# Working Through Edits to a Minibinder for RuvC

The target is RuvC, a crossover junction endodeoxyribonuclease from Gammaproteobacteria that cuts the four-way DNA junctions formed during recombination. The chain shown may be one domain of it. The binder is a 67-residue minibinder.

Target sequence: MAVILGVDPGSKITGYGIIKYCHHKITYITSQKIILNKYIFNERLKNIYSYTKSIIFEFNPKYFVIEKVFFYKNASSALKLNQASCAAILAAINSNISVFEYTSSKIKKLISGNGRSKKLKIKNRVCKILNLSCKNIQIDESDALAAAITHCFYI

Starting binder sequence: GDSDDGDSDEKKKKNEAKALKEQVKFAKALRKAIAAQKKDPNSKEFRKALRKAEEAFERYYNALKKL

Co-folded model of the target and the binder:
């Protein structure tokens, strides 16, 4: 039995998804998001770090799973996206939780069978896998859950 | 080219370059810490790598303040 935390990093909104994996059964625990767009850049980093630490403390996951993020020369856009990833990862290693990264195409392929699937298709597949009503799940949450589910195929 | 000496433009470019450089250093330090953790989460190597990642975090945070 393993509790898995998935993270969808974003500088405006960061999503969190928590599942349980036991004997090949994937069970939804919860999903959440934090809205950061009203904070200045460095405060977003601090908030992502602190919130991620609190999630880890509450749910005590065995695995932390995040989408692998590539760095870009566009400093404004790339900095915001990378700060969310970096802050969340630092929180995990500070909490001595094992960190795993998967590319967007890997997550999409495992969830939907197609590495180029649109976000709505991924959301629908996640909800079906977890037996959830999709009207209650936001895109950032379903992306985080998708990352967590992906890790189940490797443990 | 020639001096575009809006001190503001040069300072902005410098601050953006610094923030990007610190972001790359932080990402590299994090990757080293992840690798060391997987090897042995109780090792001196991991504790050192984690400390370096925390220091890189602080420099990156400070560079972001200037944007």
């Amino acid at each position: 039995m393993a509790v898995i935390l998935g993270v969808d990093p974003g500088s405006k909104i960061t999503g969190y998804g928590i599942i349980k994996y036991c004997h090949h059964k994937i069970t939804y625990i919860t999903s959440q998001k934090i809205i950061l767009n009203k904070y200045i850049f460095n405060e977003r980093l601090k908030n992502i770090y602190s919130y991620t630490k609190s999630i880890i403390f509450e749910f005590n996951p065995k695995y932390f799973v995040i989408e692998k993020v590539f760095f870009y020369k566009n400093a404004s856009s790339a900095l915001k996206l990378n700060q969310a990833s970096c802050a969340a990862i630092l929180a995990a290693i500070n909490s001595n939780i094992s960190v795993f990264e998967y590319t967007s195409s890997k997550i999409k392929k495992l969830i939907s069978g197609n590495g180029r699937s649109k976000k709505l298709k991924i959301k629908n597949r996640v909800c079906k896998i977890l037996n959830l009503s999709c009207k209650n799940i936001q895109i950032d949450e379903s992306d985080a859950l998708a990352a967590a589910i992906t890790h189940c195929f490797y443990i | 080219g020639d001096s575009d000496d809006g001190d503001s433009d040069e300072k902005k470019k410098k601050n953006e370059a610094k923030a990007l450089k610190e972001q790359v250093k932080f990402a590299k330090a994090l990757r080293k810490a992840i690798a060391a953790q997987k090897k042995d989460p109780n090792s001196k190597e991991f504790r050192k790598a984690l400390r370096k990642a925390e220091e890189a975090f602080e420099r990156y945070y400070n560079a972001l303040k200037k944007l």

Every structure and binding outcome below is computed; nothing here has been measured.

The binder lays two helices against the target. Facing them are target helix residues that include F41, N42, L45, Y49, Q83, C86, I89, L90 and I93, a loop from S95 to S98, and strand residues V99 and E101. The site mixes greasy side chains with polar ones. In each problem, the parent sequence is the best design so far, and each mutant is compared with it.

## 1. D7->L and L30->V

Problem: Both edits fall in helix 1 of the binder. If the D7->L, L30->V mutant were made, would it lose grip on the target?

Solution: No, its grip is predicted to tighten, and both edits carry forward. L30 packs on the target's C86, I89 and L90; V30 keeps the first two. Binder F46 gains I93, while A19 and Y61 lose contacts. Residue 7 has no steady contact before or after. The contacts don't clearly explain the gain.

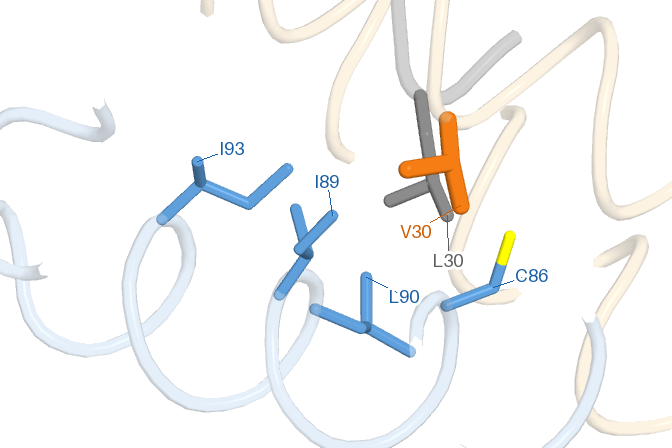
Close-up of L30->V, with the old side chain gray, the new one orange, and target residues C86, I89, L90 and I93 blue. Only one of the repeated predictions is pictured each time, with dashes for its possible hydrogen bonds; the discussion ignores those that don't recur across predictions.

## 2. F26->M, Q37->A, K38->E and L67->F

Problem: Three edits sit in helix 1 and the last at the binder's tail. Would this set help or hurt the interaction with the target?

Solution: Hurt, and badly, by prediction; the parent sequence stays. In the parent, F26 packs on the target's C86 and L90, and Q37's side chain hydrogen-bonds to the backbone of I97 and V99. K38 only grazes V99, and L67 has no steady contact. The mutant has no reliable modelled placement, so its new contacts can't be read. Losing Q37's polar group probably costs something, but the blame can't be divided.

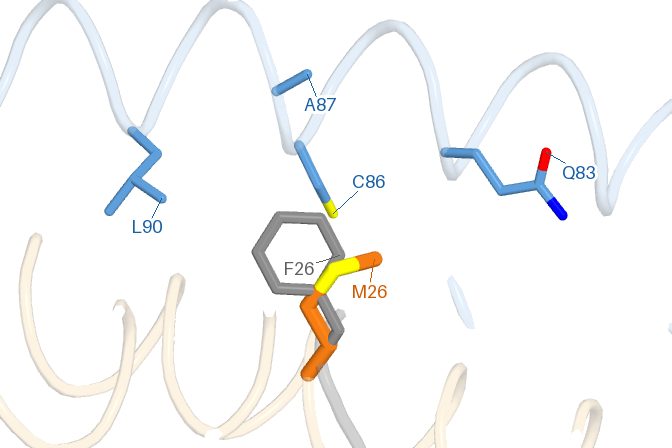
Close-up of F26->M with target residues Q83, C86, A87 and L90.

## 3. F26->L, Y60->S, L64->W and K65->N

Problem: One edit is in helix 1 and three are in helix 2. Up, down, or flat: predicted binding after all four?

Solution: Down, a long way, so none is kept. L26 still packs on the target's C86 but loses L90. S60 keeps a hydrogen bond to Q83 but gives up Y60's packing on L45 and Q83. W64 trades N42 and L45 for L79 and K80, holding on to F41. Residue 65 grazes N42 either way. Smaller side chains at 26 and 60 likely cover less greasy surface, though the four edits can't be separated.

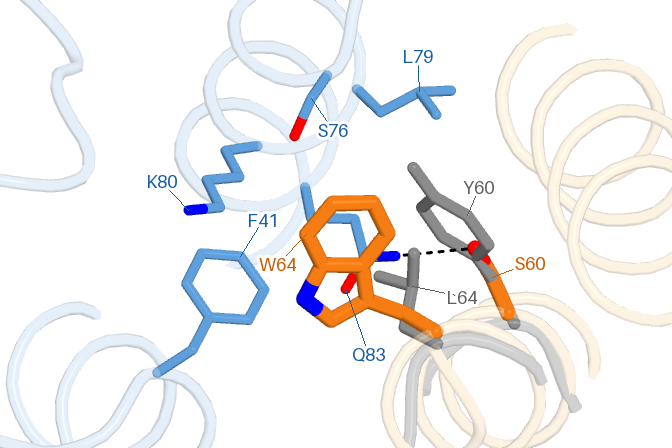
Close-up of L64->W and Y60->S, the old binder laid onto the new pose, with target residues F41, S76, L79, K80 and Q83.

## 4. A27->L and K65->R

Problem: A27 lies in helix 1 and K65 in helix 2. Is this pair expected to increase the affinity of the binder for the target?

Solution: No; a large decrease is expected, and the parent sequence stands. Yet the contacts look richer. A27 merely brushes the target's N82 and C86, whereas L27 packs on F71 and C86. R65 packs on N42, which K65 only grazes. Binder F46 does lose I93. These contacts don't account for so large a drop.

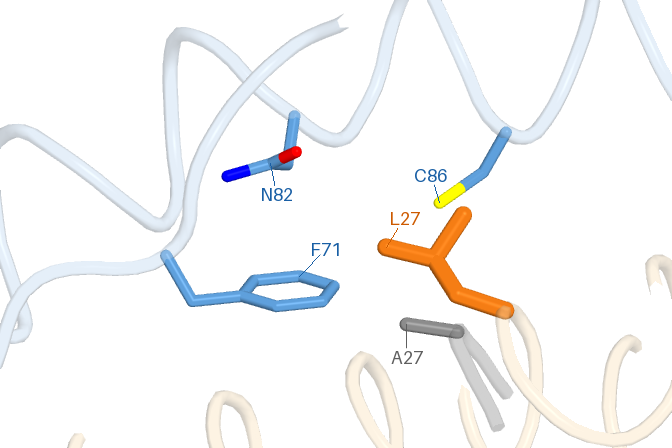
Close-up of A27->L with target residues F71, N82 and C86.

## 5. A33->K and K65->L

Problem: A33 is in helix 1, K65 in helix 2. Any predicted binding benefit from swapping in K33 and L65?

Solution: None. The pair is a serious liability by prediction, and neither edit is kept. A33 lightly touches the target's I93, and K65 lightly touches N42. The mutant's placement can't be modelled reliably, so what K33 and L65 do is unknown. One possible reason is that K33 brings a long, charged chain close to greasy I93.

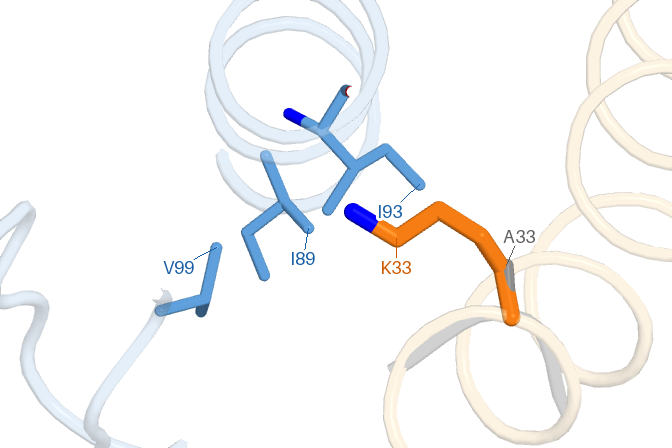
Close-up of A33->K, the mutant laid onto the earlier design's pose, with target residues I89, I93 and V99.

## 6. I34->L and K52->E

Problem: I34 sits in helix 1 and K52 in helix 2. Does the mutant retain less predicted affinity for the target than the parent sequence?

Solution: No, it is predicted to hold more, and both edits join the parent sequence. I34 packs on the target's I89 and V99; L34 keeps only V99. Nearby, binder Q37 gains packing on I93. Residue 52 has no steady contact as K or as E. The contacts give no clear reason for the improvement, nor do they show which edit brings it.

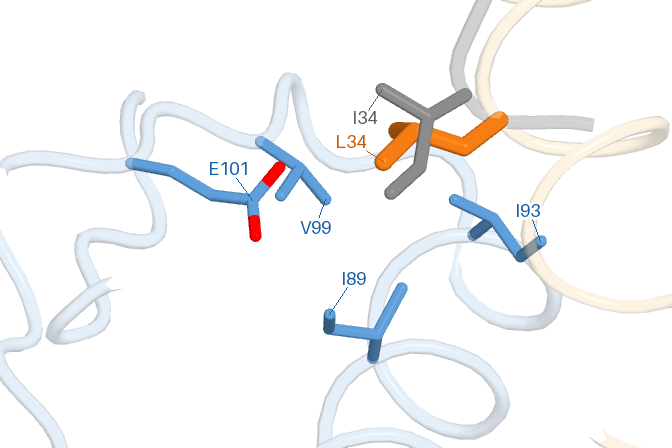
Close-up of I34->L with target residues I89, I93, V99 and E101.

## 7. Q23->L and L64->F

Problem: Q23 is in helix 1 and L64 near the end of helix 2. If this mutant were made, would it lose grip on the target?

Solution: Yes, its grip is predicted to loosen, so the parent sequence stays. L23 trades the target's L79 for F41 and keeps Q83. F64 packs on F41 and N42, just as L64 does. Around them, binder E54 loses L90, and Y60 swaps Q83 for N42. The cost may lie in these neighbors, but that is only an inference.

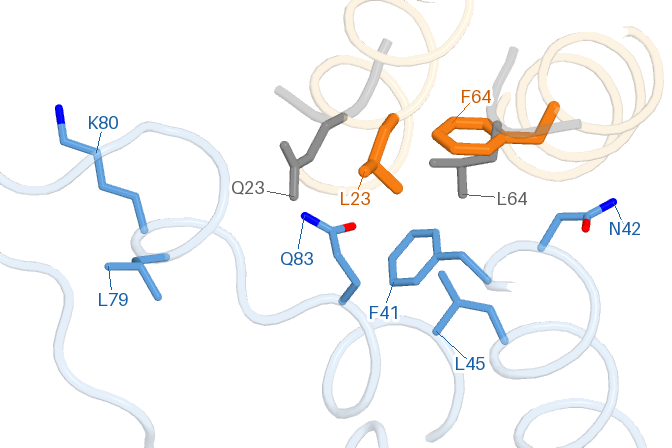
Close-up of Q23->L and L64->F with target residues F41, N42, L45, L79, K80 and Q83.

## 8. K14->R, Q23->E, A27->P and Q37->H

Problem: All four edits are in helix 1. Would they help or hurt the interaction with the target?

Solution: Help, by prediction, and all four carry forward. P27 packs on the target's Q83 and C86, which A27 only brushes. H37 keeps I93, adds packing on N96, and hydrogen-bonds to N96 instead of the backbone of I97. E23 gives up side-chain packing on L79 and Q83, but its backbone hydrogen-bonds to Q83. Residue 14 has no steady contact. The fuller packing at 27 and 37 plausibly helps, though no edit is tested alone.

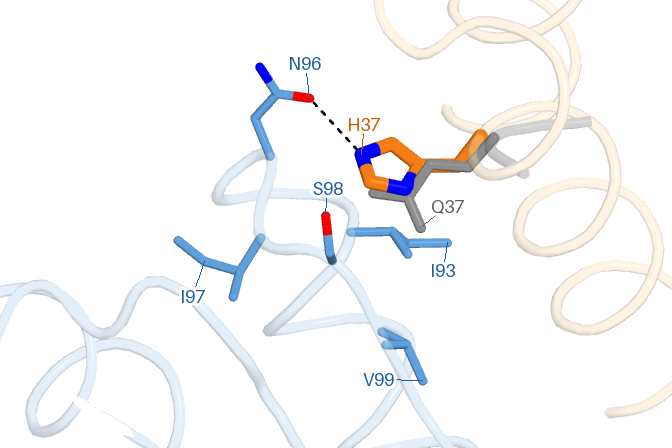
Close-up of Q37->H with target residues I93, N96, I97, S98 and V99.

## 9. K25->N and K66->A

Problem: K25 is in helix 1 and K66 in helix 2. Up, down, or flat: predicted binding after both?

Solution: Flat, or close to it, so the parent sequence is unchanged. Neither lysine has a steady contact with the target, and neither do N25 and A66. Removing two positive charges away from the interface appears to matter little.

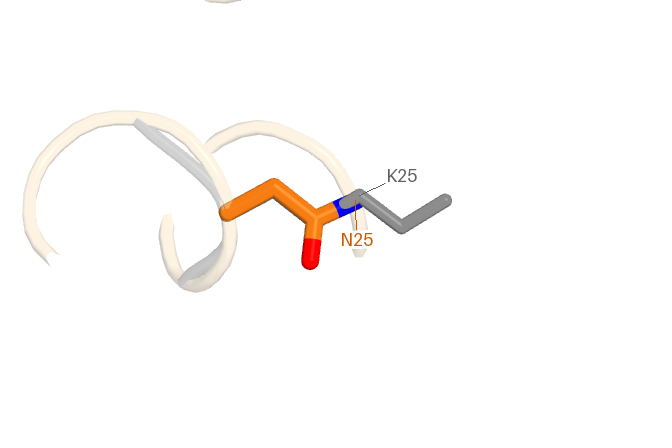
Close-up of K25->N, where no target residue is close enough to be drawn.

## 10. F26->K and V30->A

Problem: Both residues lie in helix 1, one turn apart. Is this mutant expected to have increased affinity for the target?

Solution: No; a large decrease is expected, and neither edit is kept. F26 packs on the target's Q83 and C86. K26 instead hydrogen-bonds to N42 and Q83. A30 keeps C86 but exchanges I89 for L90. The whole pose shifts: binder F57 loses Y49 and Y60 loses L45, while A53 gains L90. A charged chain is likely a poor stand-in for a greasy ring here, though V30->A may share the blame.

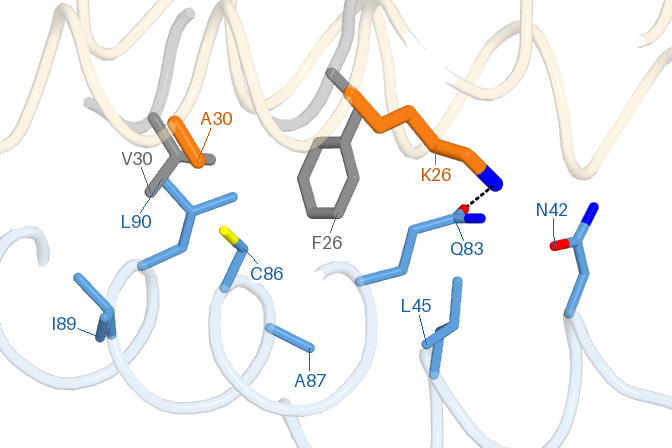
Close-up of F26->K and V30->A with target residues N42, L45, Q83, C86, A87, I89 and L90.

## 11. E23->D and L50->Y

Problem: E23 is in helix 1, L50 in helix 2. Any predicted binding benefit from D23 and Y50?

Solution: No benefit, no harm; the parent sequence remains. D23 keeps the backbone hydrogen bond to the target's Q83 and adds a side-chain one, plus a salt bridge with K80. Y50 still packs on I93 and N94, and adds L90 and hydrogen bonds to N94 and the backbone of L90. Against that, binder E54 loses its hydrogen bond to N94 and H37 its bond to N96. Gains and losses may roughly cancel.

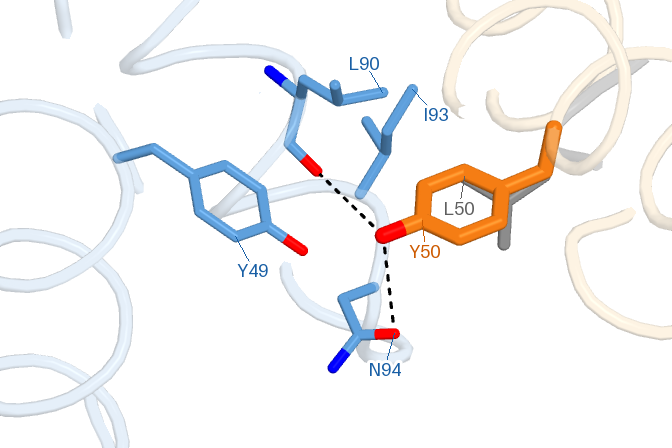
Close-up of L50->Y with target residues Y49, L90, I93 and N94.

## 12. A53->E, F57->V, Y61->F and L64->I

Problem: All four edits are in helix 2. Does the mutant retain less predicted affinity than the parent sequence?

Solution: Yes, it is predicted to retain far less, and none is kept. F57 packs on the target's L45, Y49 and L90; V57 reaches only L90. Y61 packs on N42, E43 and K46 and hydrogen-bonds to E43; F61 packs on K46 alone. I64 keeps N42 but loses F41, while E53 packs on L90. Losing the ring at 57 and the hydroxyl at 61 likely contributes, in shares that can't be told apart.

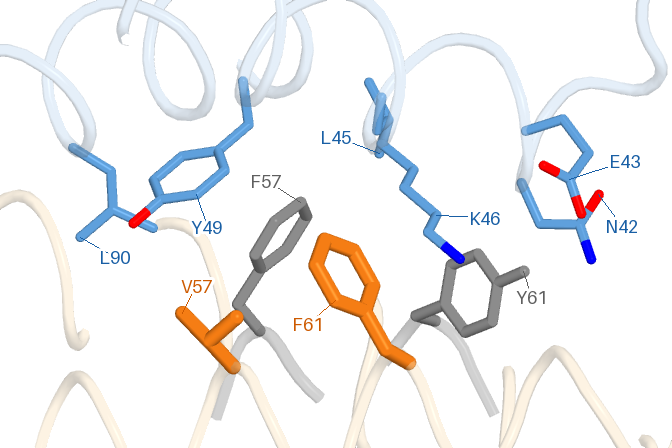
Close-up of Y61->F and F57->V with target residues N42, E43, L45, K46, Y49 and L90.

## 13. E23->S and R31->K

Problem: Both edits are in helix 1. If this mutant were made, would it lose grip on the target?

Solution: No, its predicted grip stays about the same, and the parent sequence stands. S23 keeps the backbone hydrogen bond to the target's Q83. R31 forms a salt bridge with E101; K31 loses it and merely grazes N82 and C86. Binder Y60 gains F41 and a hydrogen bond to Q83, which may offset that loss.

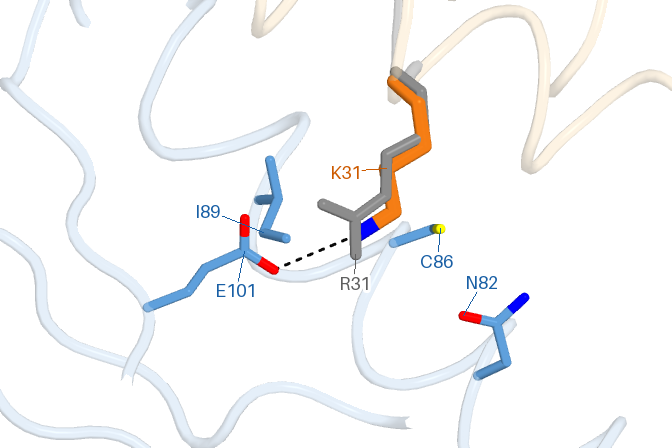
Close-up of R31->K with target residues N82, C86, I89 and E101.

## 14. E23->R and F26->R

Problem: These helix 1 edits put two arginines on the binder. Would they help or hurt the interaction with the target?

Solution: Hurt, and badly, by prediction; neither is kept. R23 packs on the target's Q83 but loses the backbone hydrogen bond. F26 packs on Q83 and C86, whereas R26 only brushes L45 and Q83. Charge in place of a greasy ring is a likely part of the cost, but E23->R may add to it.

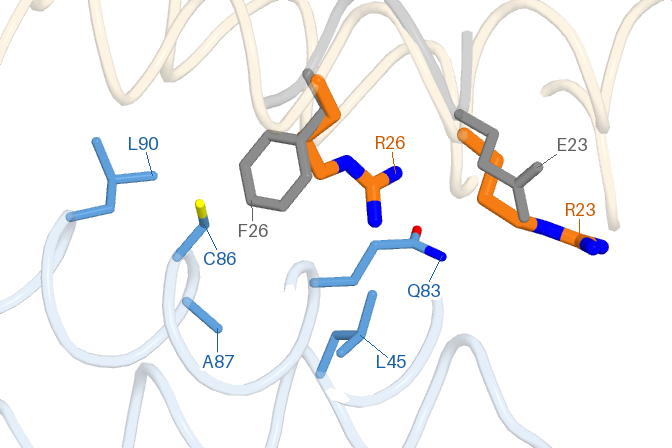
Close-up of F26->R and E23->R with target residues L45, Q83, C86, A87 and L90.

## 15. R31->E and L64->F

Problem: R31 is in helix 1 and L64 in helix 2. Up, down, or flat: predicted binding after both edits?

Solution: Down, so the parent sequence stays. R31's salt bridge with the target's E101 disappears, and E31 just touches L79. F64 packs on F41 and N42, as L64 does. Binder F26 loses Q83. Placing a negative charge where one faced E101 favorably is probably unhelpful, but F64 can't be cleared.

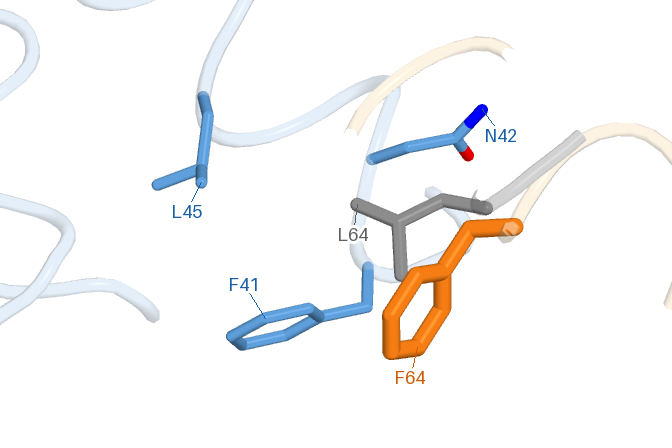
Close-up of L64->F with target residues F41, N42 and L45.

## 16. F26->E, V30->A, R31->K and E54->L

Problem: Three edits are in helix 1 and E54->L is in helix 2. Is this set expected to increase the affinity of the binder for the target?

Solution: No; a large decrease is expected, and none is kept. E26 only grazes the target's Q83, C86 and L90, where F26 packs on the first two. A30 swaps I89 for L90. K31 loses the salt bridge with E101, though binder K38 picks one up. L54 packs on Y49 but gives up L90 and the hydrogen bond to N94. A charge at 26 again looks ill-suited, with three other edits in play.

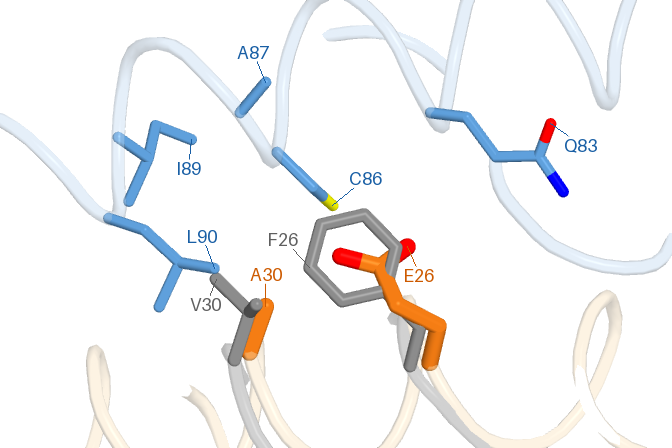
Close-up of V30->A and F26->E with target residues Q83, C86, A87, I89 and L90.

## 17. F46->R and A53->L

Problem: Both edits are in helix 2. Any predicted binding benefit from R46 and L53?

Solution: No benefit, no harm; the parent sequence remains. F46 packs on the target's I93. R46 replaces that with hydrogen bonds to N96 and the backbone of I93. L53 packs on L90, which A53 only brushes, but binder F26 loses Q83. Polar contacts may be making up for the lost ring at 46.

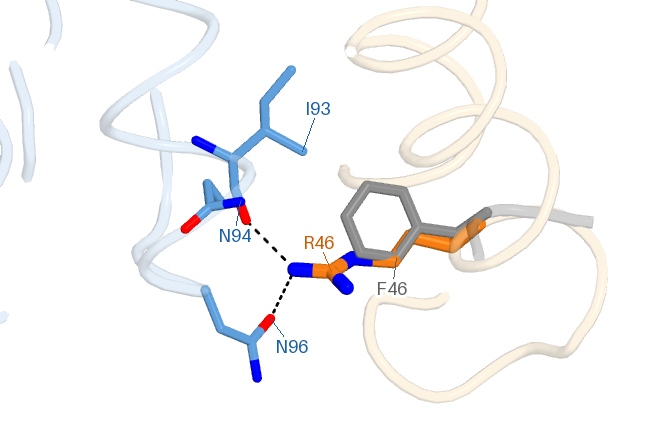
Close-up of F46->R with target residues I93, N94 and N96.

## 18. F26->Y and L50->V

Problem: F26 is in helix 1 and L50 in helix 2. Does the mutant retain less predicted affinity than the parent sequence?

Solution: No, it retains about the same, so nothing changes. Y26 still packs on the target's Q83 and C86, and adds hydrogen bonds to the backbone of Q83 and A87. V50 packs on I93 and N94, as L50 does. Keeping an aromatic ring at 26 likely preserves the packing.

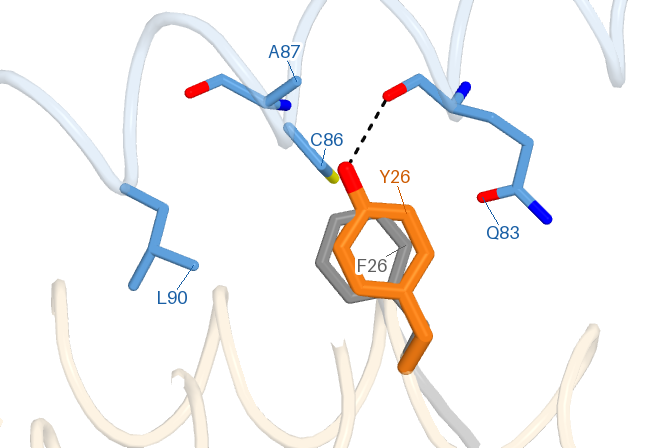
Close-up of F26->Y with target residues Q83, C86, A87 and L90.

## 19. E23->S and K38->I

Problem: Both edits are in helix 1. If this mutant were made, would it lose grip on the target?

Solution: No, its predicted grip stays about the same, and the parent sequence stands. S23 keeps the backbone hydrogen bond to the target's Q83. K38 only grazes V99, and I38 has no steady contact, so there was little to lose.

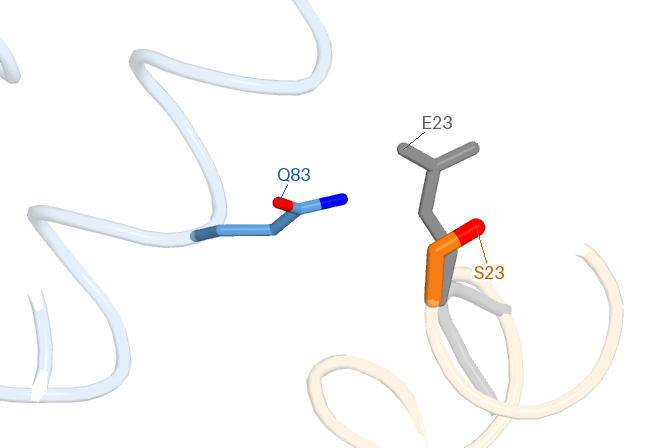
Close-up of E23->S with target residue Q83.

## The best design

The best design is the parent sequence set by mutant 8. It carries D7->L, K14->R, Q23->E, A27->P, L30->V, I34->L, Q37->H and K52->E, and is predicted to bind far better than the start.

Best binder sequence: GDSDDGLSDEKKKRNEAKALKEEVKFPKAVRKALAAHKKDPNSKEFRKALREAEEAFERYYNALKKL

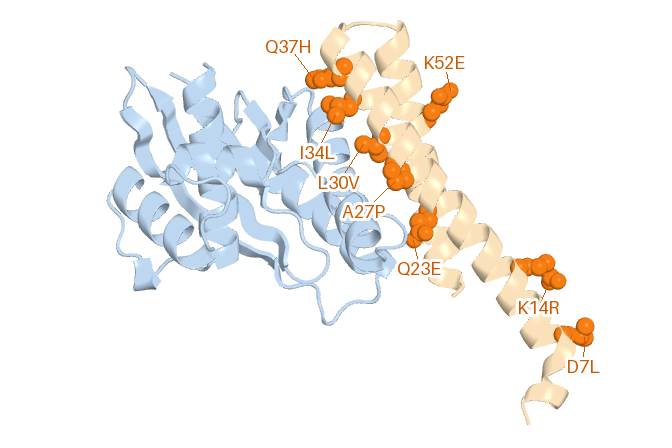
The whole final complex, target pale blue and binder pale orange, with side chains that differ from the start as orange spheres.

## What this target wants from a binder

The predictions favor an aromatic ring at binder position 26, against the target's Q83 and C86. Tyrosine holds level there, while M, L, K, R and E all appear in mutants that fall far behind, always with other edits. Around it, the best design uses P27, V30 and L34 against C86, I89 and V99. V30->A appears only beside a charged residue 26, so its own cost is unknown.

At 37, a polar side chain that can reach the loop near N96 is favored. Position 23 accepts E, D or S, all of which keep the backbone hydrogen bond to Q83. R31 pairs with E101, yet lysine can hold level without that bridge; a negative charge there is best avoided, though it was tried only alongside L64->F.

In helix 2, the predictions favor keeping F57, Y60 and Y61, which meet L45, Y49, Q83, N42 and E43. Their replacements appear only in much weaker groups. L64 is also the safer choice, since F, W and I all come with losses, never alone. Position 50 tolerates L, V or Y against I93 and N94, and 46 takes F or R. K65 is best left alone: N, R and L each sit in a much weaker mutant, for reasons the contacts don't show. Positions 25 and 66, away from the target, look free to vary.